Minibinder variants against a DUF4099 domain-containing protein

The binder covers several strands of the target, the side of a helix, neighbouring loops and the C-terminal tail. The target is a DUF4099 domain-containing protein from Bacteroidales, and the binder is a 90-residue minibinder.

Target sequence: MGKKSNCIFSETDMDWTRLQSFGISRQQLEDSGNLDPLLSGEETAVLSVHLRTALIDLTMDATIRLVRSTDGNALMEINGVSPDNGSFEE

Starting binder sequence: SPLFLILRLRDEKGNTLRIYLPPDGKSLIAVIEFNGRVYVAKVTEEDVERKPRTLRELLRFYRRLLRGKFEEVSPEENIEELVRRYARRQ

Folding the sequences together gives this model.
């Protein structure tokens, strides 16, 4: 079994509860081959994400990436892929 | 991980919208880059009559807020520090 030695993040850096609330599970990421890239600081492939907060209830296609913040904590970026005509200027 | 960047959008002109979710989950901090200028707002439940459910609705909502709630900040500010500051009190 091969092991990646260059993982920048560990699974304990992940907020799995929050990700599950957005419809993304650890198992899904592992089964789709996205877990290793994510822990290496790379963007995942495009995933369907349900952003559910007190203020937003939106499903979109997005990639996910971890970034190390200045205080040493992991920051999760969810980058929306918007192919539609939702121009910011409109 | 106490701060999430839950949405990042960019239009064809390079204008951007970033939405951060603070740890308490009760507000959102929006950061807009528009024509080389940077604007920030704290969005709370009082600002939202209906949760946006599409990207178009989300963009329309934030465009309306630009007229009254966003404060212009220096483009030289550290965004993470700015977001944490707004999350605590504004």
């Amino acid at each position: 079994m091969g092991k990646k030695s260059n993982c920048i993040f560990s699974e304990t850096d992940m907020d799995w509860t929050r990700l599950q609330s957005f419809g993304i599970s650890r198992q899904q990421l592992e089964d789709s081959g996205n877990l290793d890239p994510l822990l290496s600081g790379e963007e995942t492939a495009v995933l369907s994400v349900h952003l559910r907060t007190a203020l937003i209830d939106l499903t979109m296609d997005a990639t996910i990436r971890l970034v190390r913040s200045t205080d040493g904590n992991a920051l999760m970026e969810i980058n929306g892929v918007s192919p539609d005509n939702g121009s910011f200027e409109e | 991980s106490p701060l999430f960047l839950i949405l990042r959008l960019r239009d064809e002109k390079g204008n951007t919208l970033r939405i951060y979710l603070p740890p308490d989950g009760k507000s959102l901090i929006a950061v807009i880059e528009f024509n080389g200028r940077v604007y920030v707002a704290k969005v709370t439940e009082e600002d939202v009559e209906r949760k946006p459910r599409t990207l178009r609705e989300l963009l329309r909502f934030y465009r309306r807020l630009l007229r009254g709630k966003f404060e212009e900040v220096s483009p030289e500010e550290n965004i993470e520090e700015l977001v944490r500051r707004y999350a605590r009190r504004q």

All structures and outcomes here come from comparing computer predictions of the complex, and none is measured. Each step is judged against the reference, the best design up to that point, which at first is the starting binder.

1. Phe4 to Glu is likely to be neutral for binding, relative to the reference. In a loop near the binder's N-terminus, Phe4 rests against target Arg18 and Met76. Glutamate gives up Met76 and forms a salt bridge with Arg18, but also lies near the negative charge of target Asp15. The gains and losses may cancel, and Phe4 stays.

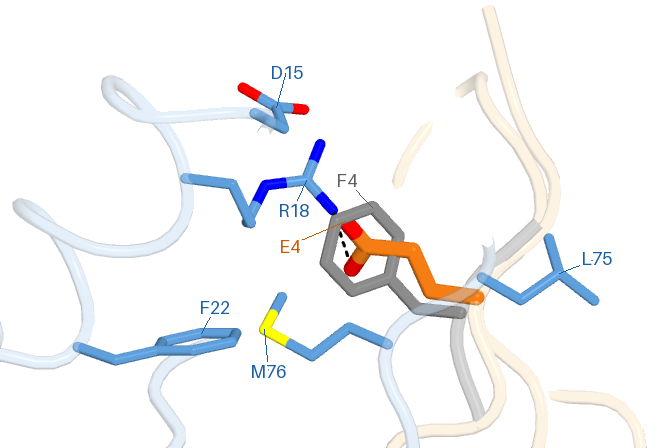
Phe4 to Glu, with the old side chain in gray, the new one in orange, and target residues including Asp15, Arg18 and Met76 in blue. Only one of the repeated predictions is pictured each time, with dashes for its possible hydrogen bonds; only those that persist from model to model count as bonds in the text.

2. Following Phe34 to Asp, the target is predicted to be bound about as well as by the reference. The ring, on the binder's third strand, lies against Phe88 and Glu89 of the target's tail, whereas aspartate makes no lasting contact. This packing appears dispensable here, though the mutation is not kept.

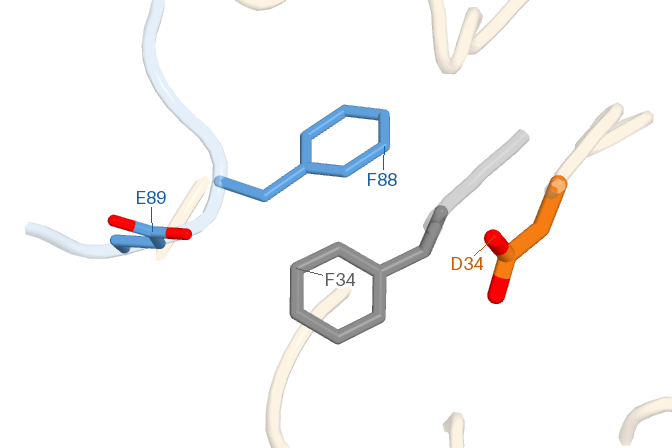
Phe34 to Asp, shown with target Phe88 and Glu89.

3. The Lys51 to Arg mutation spares predicted affinity. Either residue in this binder loop hydrogen-bonds to the backbone of target Thr53 and lies along target Ala54 through Asp57. Arginine adds a salt bridge to Asp57, but the one between binder Lys13 and target Glu89 disappears, perhaps offsetting it. The reference is unchanged.

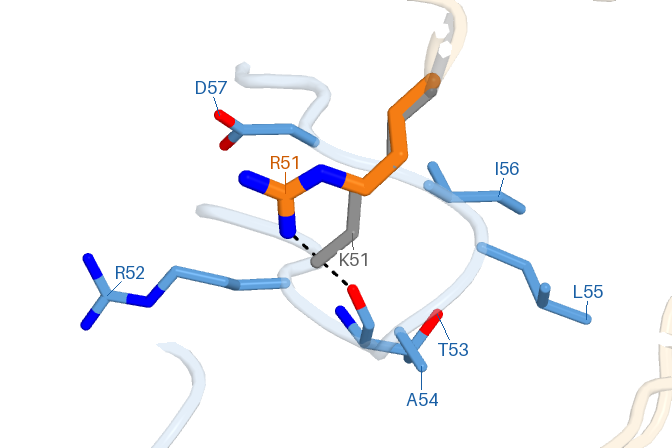
Lys51 to Arg beside the target stretch from Arg52 to Asp57.

4. Arg8 to Asn is an affinity-neutral change in the modelled complex. Arg8, on the binder's first strand, pairs its backbone with target Ile78 and Gly80 and hydrogen-bonds to target Asn79. Asparagine retains only the Asn79 bond, and the contacts do not explain why this costs so little. Arg8 stays.

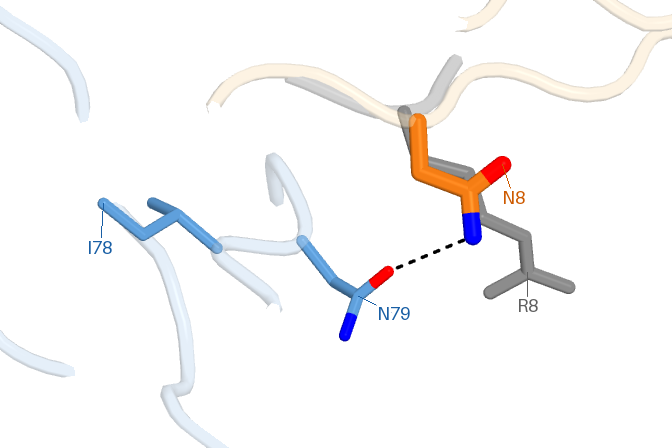
Arg8 to Asn, shown with target Ile78 and Asn79.

5. The Arg10 to Glu form of the binder is predicted to grip the target more tightly. Neither residue at this first-strand position makes a steady contact with the target, so the charge reversal probably acts indirectly. Nearby, binder Phe4 leaves target Arg18 and Met76, while binder Leu5 trades a backbone hydrogen bond to Met76 for packing against target Phe22, Met76 and Ile78. The strand may be settling into a better position. Glu10 is carried forward.

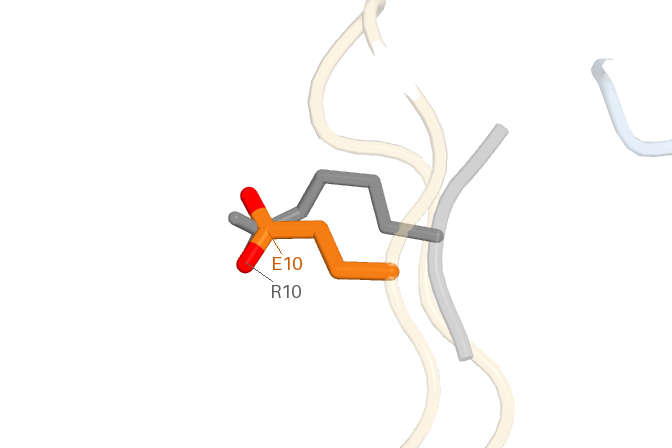
Arg10 to Glu, with no target residue near enough to be drawn.

6. Put simply, Leu5 to Tyr together with Leu21 to Ile is expected to make the binder stick more tightly. On the first strand, tyrosine keeps leucine's contacts with target Phe22 and Met76 and exchanges Ile78 for Arg18 and Leu19, plausibly because a broad ring covers more of the target helix. On the second strand, Leu21 leans on target Thr53, which isoleucine only grazes. Neither mutation can be credited alone, and both enter the reference.

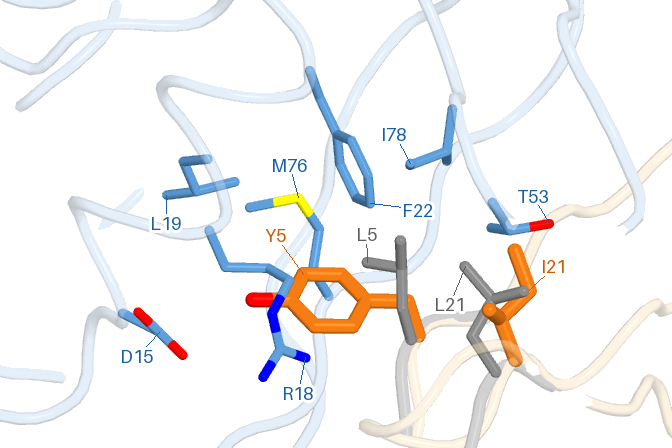
Leu5 to Tyr and Leu21 to Ile among target residues including Arg18, Leu19, Phe22, Thr53 and Met76.

7. Ile6 to Val with Lys13 to Arg is likely neutral for binding. Valine, also a beta-branched residue suited to a strand, preserves the packing against target Leu75 and Glu77 and the backbone hydrogen bonds to target Met76 and Ile78. In the binder loop that follows, arginine maintains lysine's salt bridge with target Glu89. Neither conservative swap is kept.

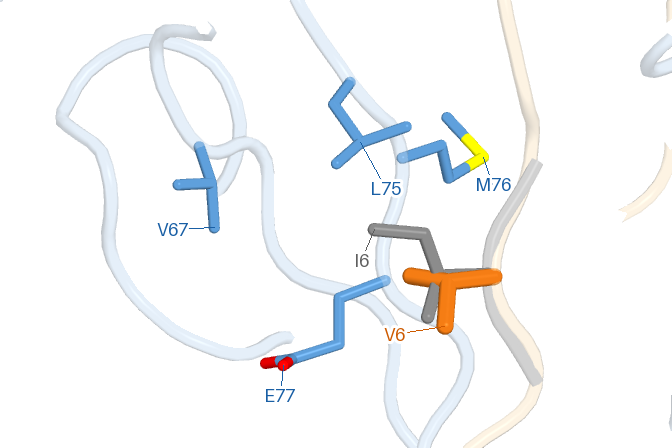
Ile6 to Val, shown with target Val67, Leu75, Met76 and Glu77.

8. Following Leu7 to Trp, the target is predicted to be bound less well than by the reference. Leu7 points from the first strand onto target Met60, and tryptophan also reaches target Leu51, Leu58 and Ile78. Among other shifts, binder Asp11 stops packing against target Phe88, and binder Leu55 leaves target Leu58. The bulky ring may disturb the surrounding fit despite touching more hydrophobic surface. Leu7 stays.

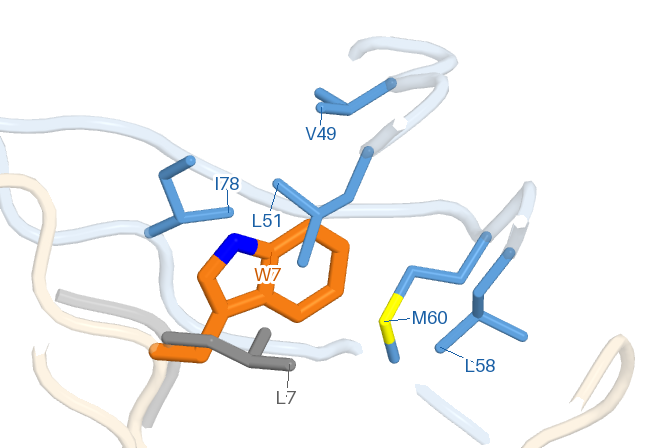
Leu7 to Trp among target Val49, Leu51, Leu58, Met60 and Ile78.

9. The Thr16 to Val mutation boosts predicted affinity. Both residues, on the second strand, only brush target Phe88. Nearby, however, binder Glu12 gains packing and a backbone hydrogen bond with target Gly86, and binder Asp11 meets target Ser87, although binder Asn15 loses Phe88. Valine favors strands and may steady the hairpin that receives the target's tail. Val16 joins the reference.

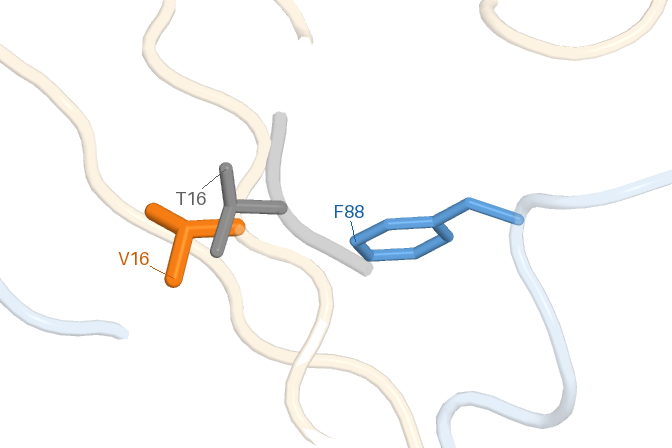
Thr16 to Val, shown with target Phe88.

10. In the modelled complex, Tyr5 to Arg is an affinity-neutral change. Tyrosine lies against target Arg18, Phe22 and Met76, while arginine retains only Arg18 and puts a like charge beside it. The contacts do not account for this tolerance, which cautions against attributing step 6 to the aromatic ring alone. Tyr5 stays.

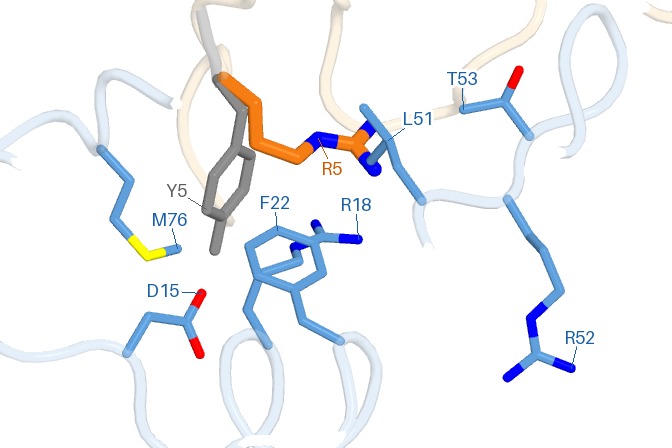
Tyr5 to Arg among target residues including Asp15, Arg18, Phe22 and Met76.

11. The Arg63 to Thr form is predicted to grip the target less tightly. From the binder's first helix, arginine hydrogen-bonds to the backbone of target Asn85 and Ser87. The shorter threonine has no stable contact, and binder Glu12 also releases target Gly86. A long hydrogen-bond donor seems to help hold the tail in place, and Arg63 is retained.

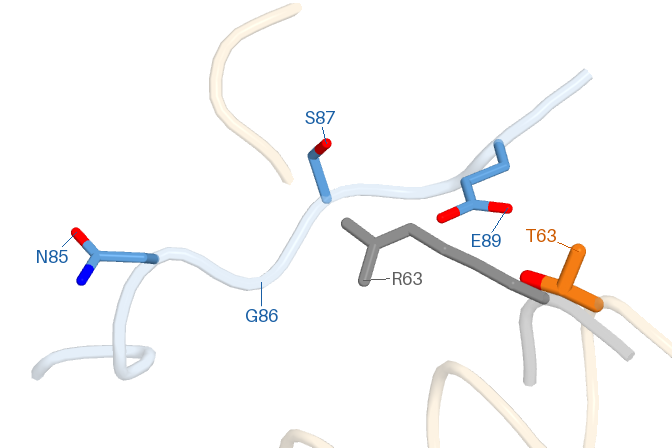
Arg63 to Thr, shown with target Asn85, Gly86, Ser87 and Glu89.

12. Put simply, Leu3 to Pro is expected to make the binder stick more tightly. In the N-terminal loop, leucine touches target Asn73 and Leu75, and proline touches only Leu75. Farther away, binder Leu55 gains target Ser82, and binder Arg56 forms a salt bridge with target Asp84. Proline restricts the backbone and may help by ordering the approach to the first strand. Pro3 is carried forward.

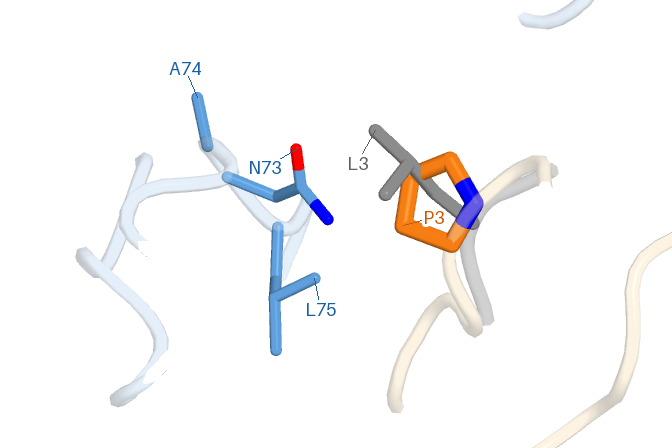
Leu3 to Pro beside target Asn73, Ala74 and Leu75.

13. Glu45 to Lys is likely neutral for binding, relative to the reference. This binder loop position loses target Ala54 but still rests on target Leu55, and both are uncharged, which may explain why either charge serves. The Ser82 and Asp84 contacts gained in step 12 also vanish, suggesting that they are not decisive. Glu45 stays.

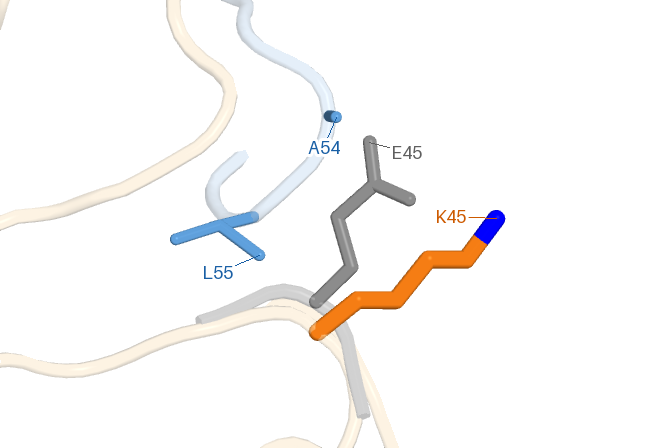
Glu45 to Lys beside target Ala54 and Leu55.

14. Following Asp11 to Arg, the target is predicted to be bound far worse than by the reference. At the end of the first strand, Asp11 fits against target Ser87 and Phe88 and hydrogen-bonds to the backbone of Phe88. Arginine keeps only the Phe88 packing, and the hydrogen bonds from binder Glu10 to target Asn85 and binder Glu12 to target Gly86 are lost too. Replacing a short acceptor with a long, positive donor probably unseats this part of the tail. Asp11 is retained.

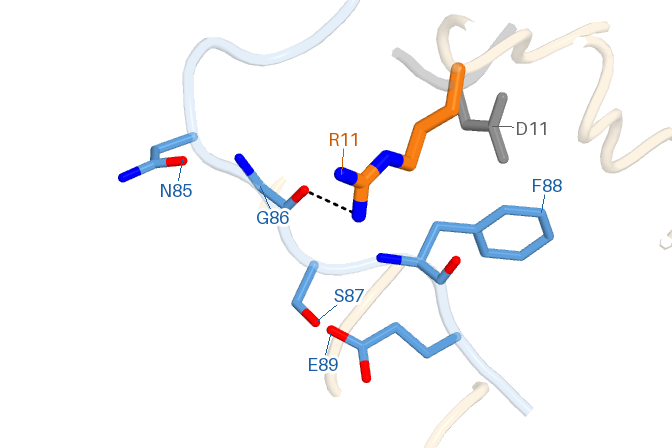
Asp11 to Arg, shown with the target stretch from Asn85 to Glu89.

15. The paired mutations Val48 to Phe and Arg63 to Ala compromise predicted affinity. Binder loop position 48 touches target Leu55 with either side chain. Alanine at 63 sits against target Phe88 and Glu90 but cannot make arginine's hydrogen bonds to the tail. That loss is a plausible cause given step 11, although a cost from Phe48 cannot be excluded. Neither is kept.

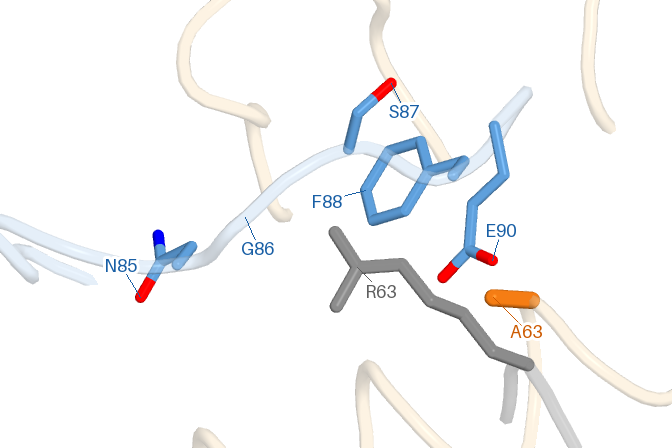
Arg63 to Ala among target Asn85, Gly86, Ser87, Phe88 and Glu90.

16. Asn15 to Val combined with Val16 to Met is an affinity-reducing change in the modelled complex. On the second strand, Val15 settles against target Phe88, which asparagine only skimmed, while Met16 loses valine's faint contact with it. Binder Glu12 again parts from target Gly86, and binder Phe34 from target Phe88. The hairpin may hold the tail less well, but the two mutations cannot be separated. The reference is unchanged.

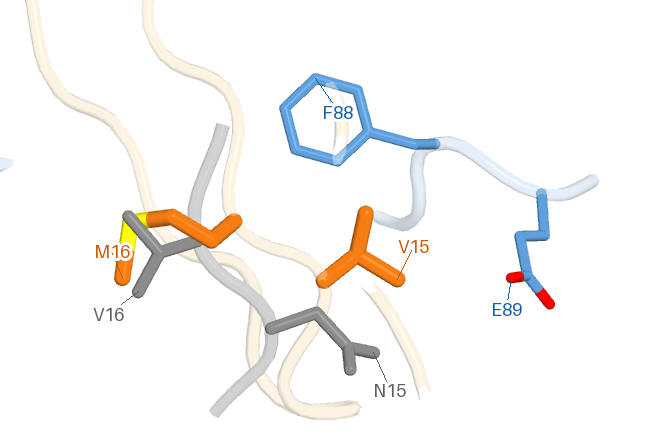
Asn15 to Val and Val16 to Met, shown with target Phe88 and Glu89.

The best design overall is the reference established in step 12, which is predicted to bind far better than the starting binder, with a confidently modelled interface. It carries Leu3 to Pro, Leu5 to Tyr, Arg10 to Glu, Thr16 to Val and Leu21 to Ile.

Final binder sequence: SPPFYILRLEDEKGNVLRIYIPPDGKSLIAVIEFNGRVYVAKVTEEDVERKPRTLRELLRFYRRLLRGKFEEVSPEENIEELVRRYARRQ

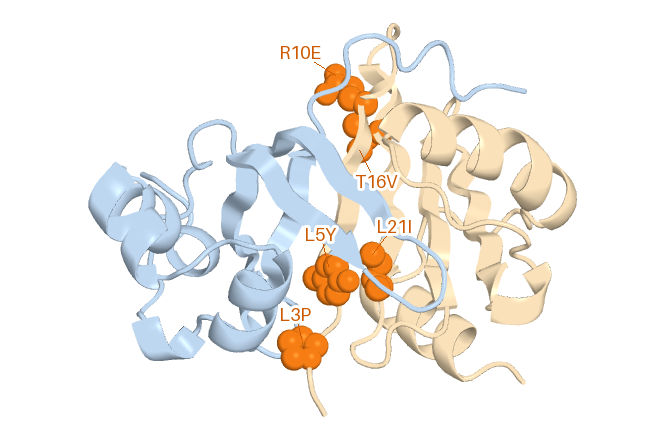
The whole final complex, with the target in pale blue, the binder in pale orange and the side chains that differ from the start as orange spheres.

For this target, the predictions favor a binder whose first strand pairs with the target backbone from Met76 to Gly80, through binder positions 6 and 8. Isoleucine or valine suits position 6, and leucine at 7 suits the hydrophobic patch around target Met60. Tyrosine at 5, introduced alongside Ile21, covers the target helix, though arginine is tolerated. Pro3, Glu10 and Val16 are favored too, apparently for how they position their neighbours. On another edge, binder residues 51 to 53 run along target Thr53 to Thr59, with lysine or arginine acceptable at 51.

The clearest predicted demands lie at the target's tail, from Asn85 to Phe88. Its backbone is best met by a short hydrogen-bond acceptor at binder position 11 (aspartate), a long donor at 63 (arginine) and the backbone of Glu12. The changes to avoid are arginine at 11 above all, then short side chains at 63, tryptophan at 7, and Val15 combined with Met16. Added salt bridges at binder positions 4 and 51 bring no predicted gain, so preserving the hydrogen bonds to the tail takes priority.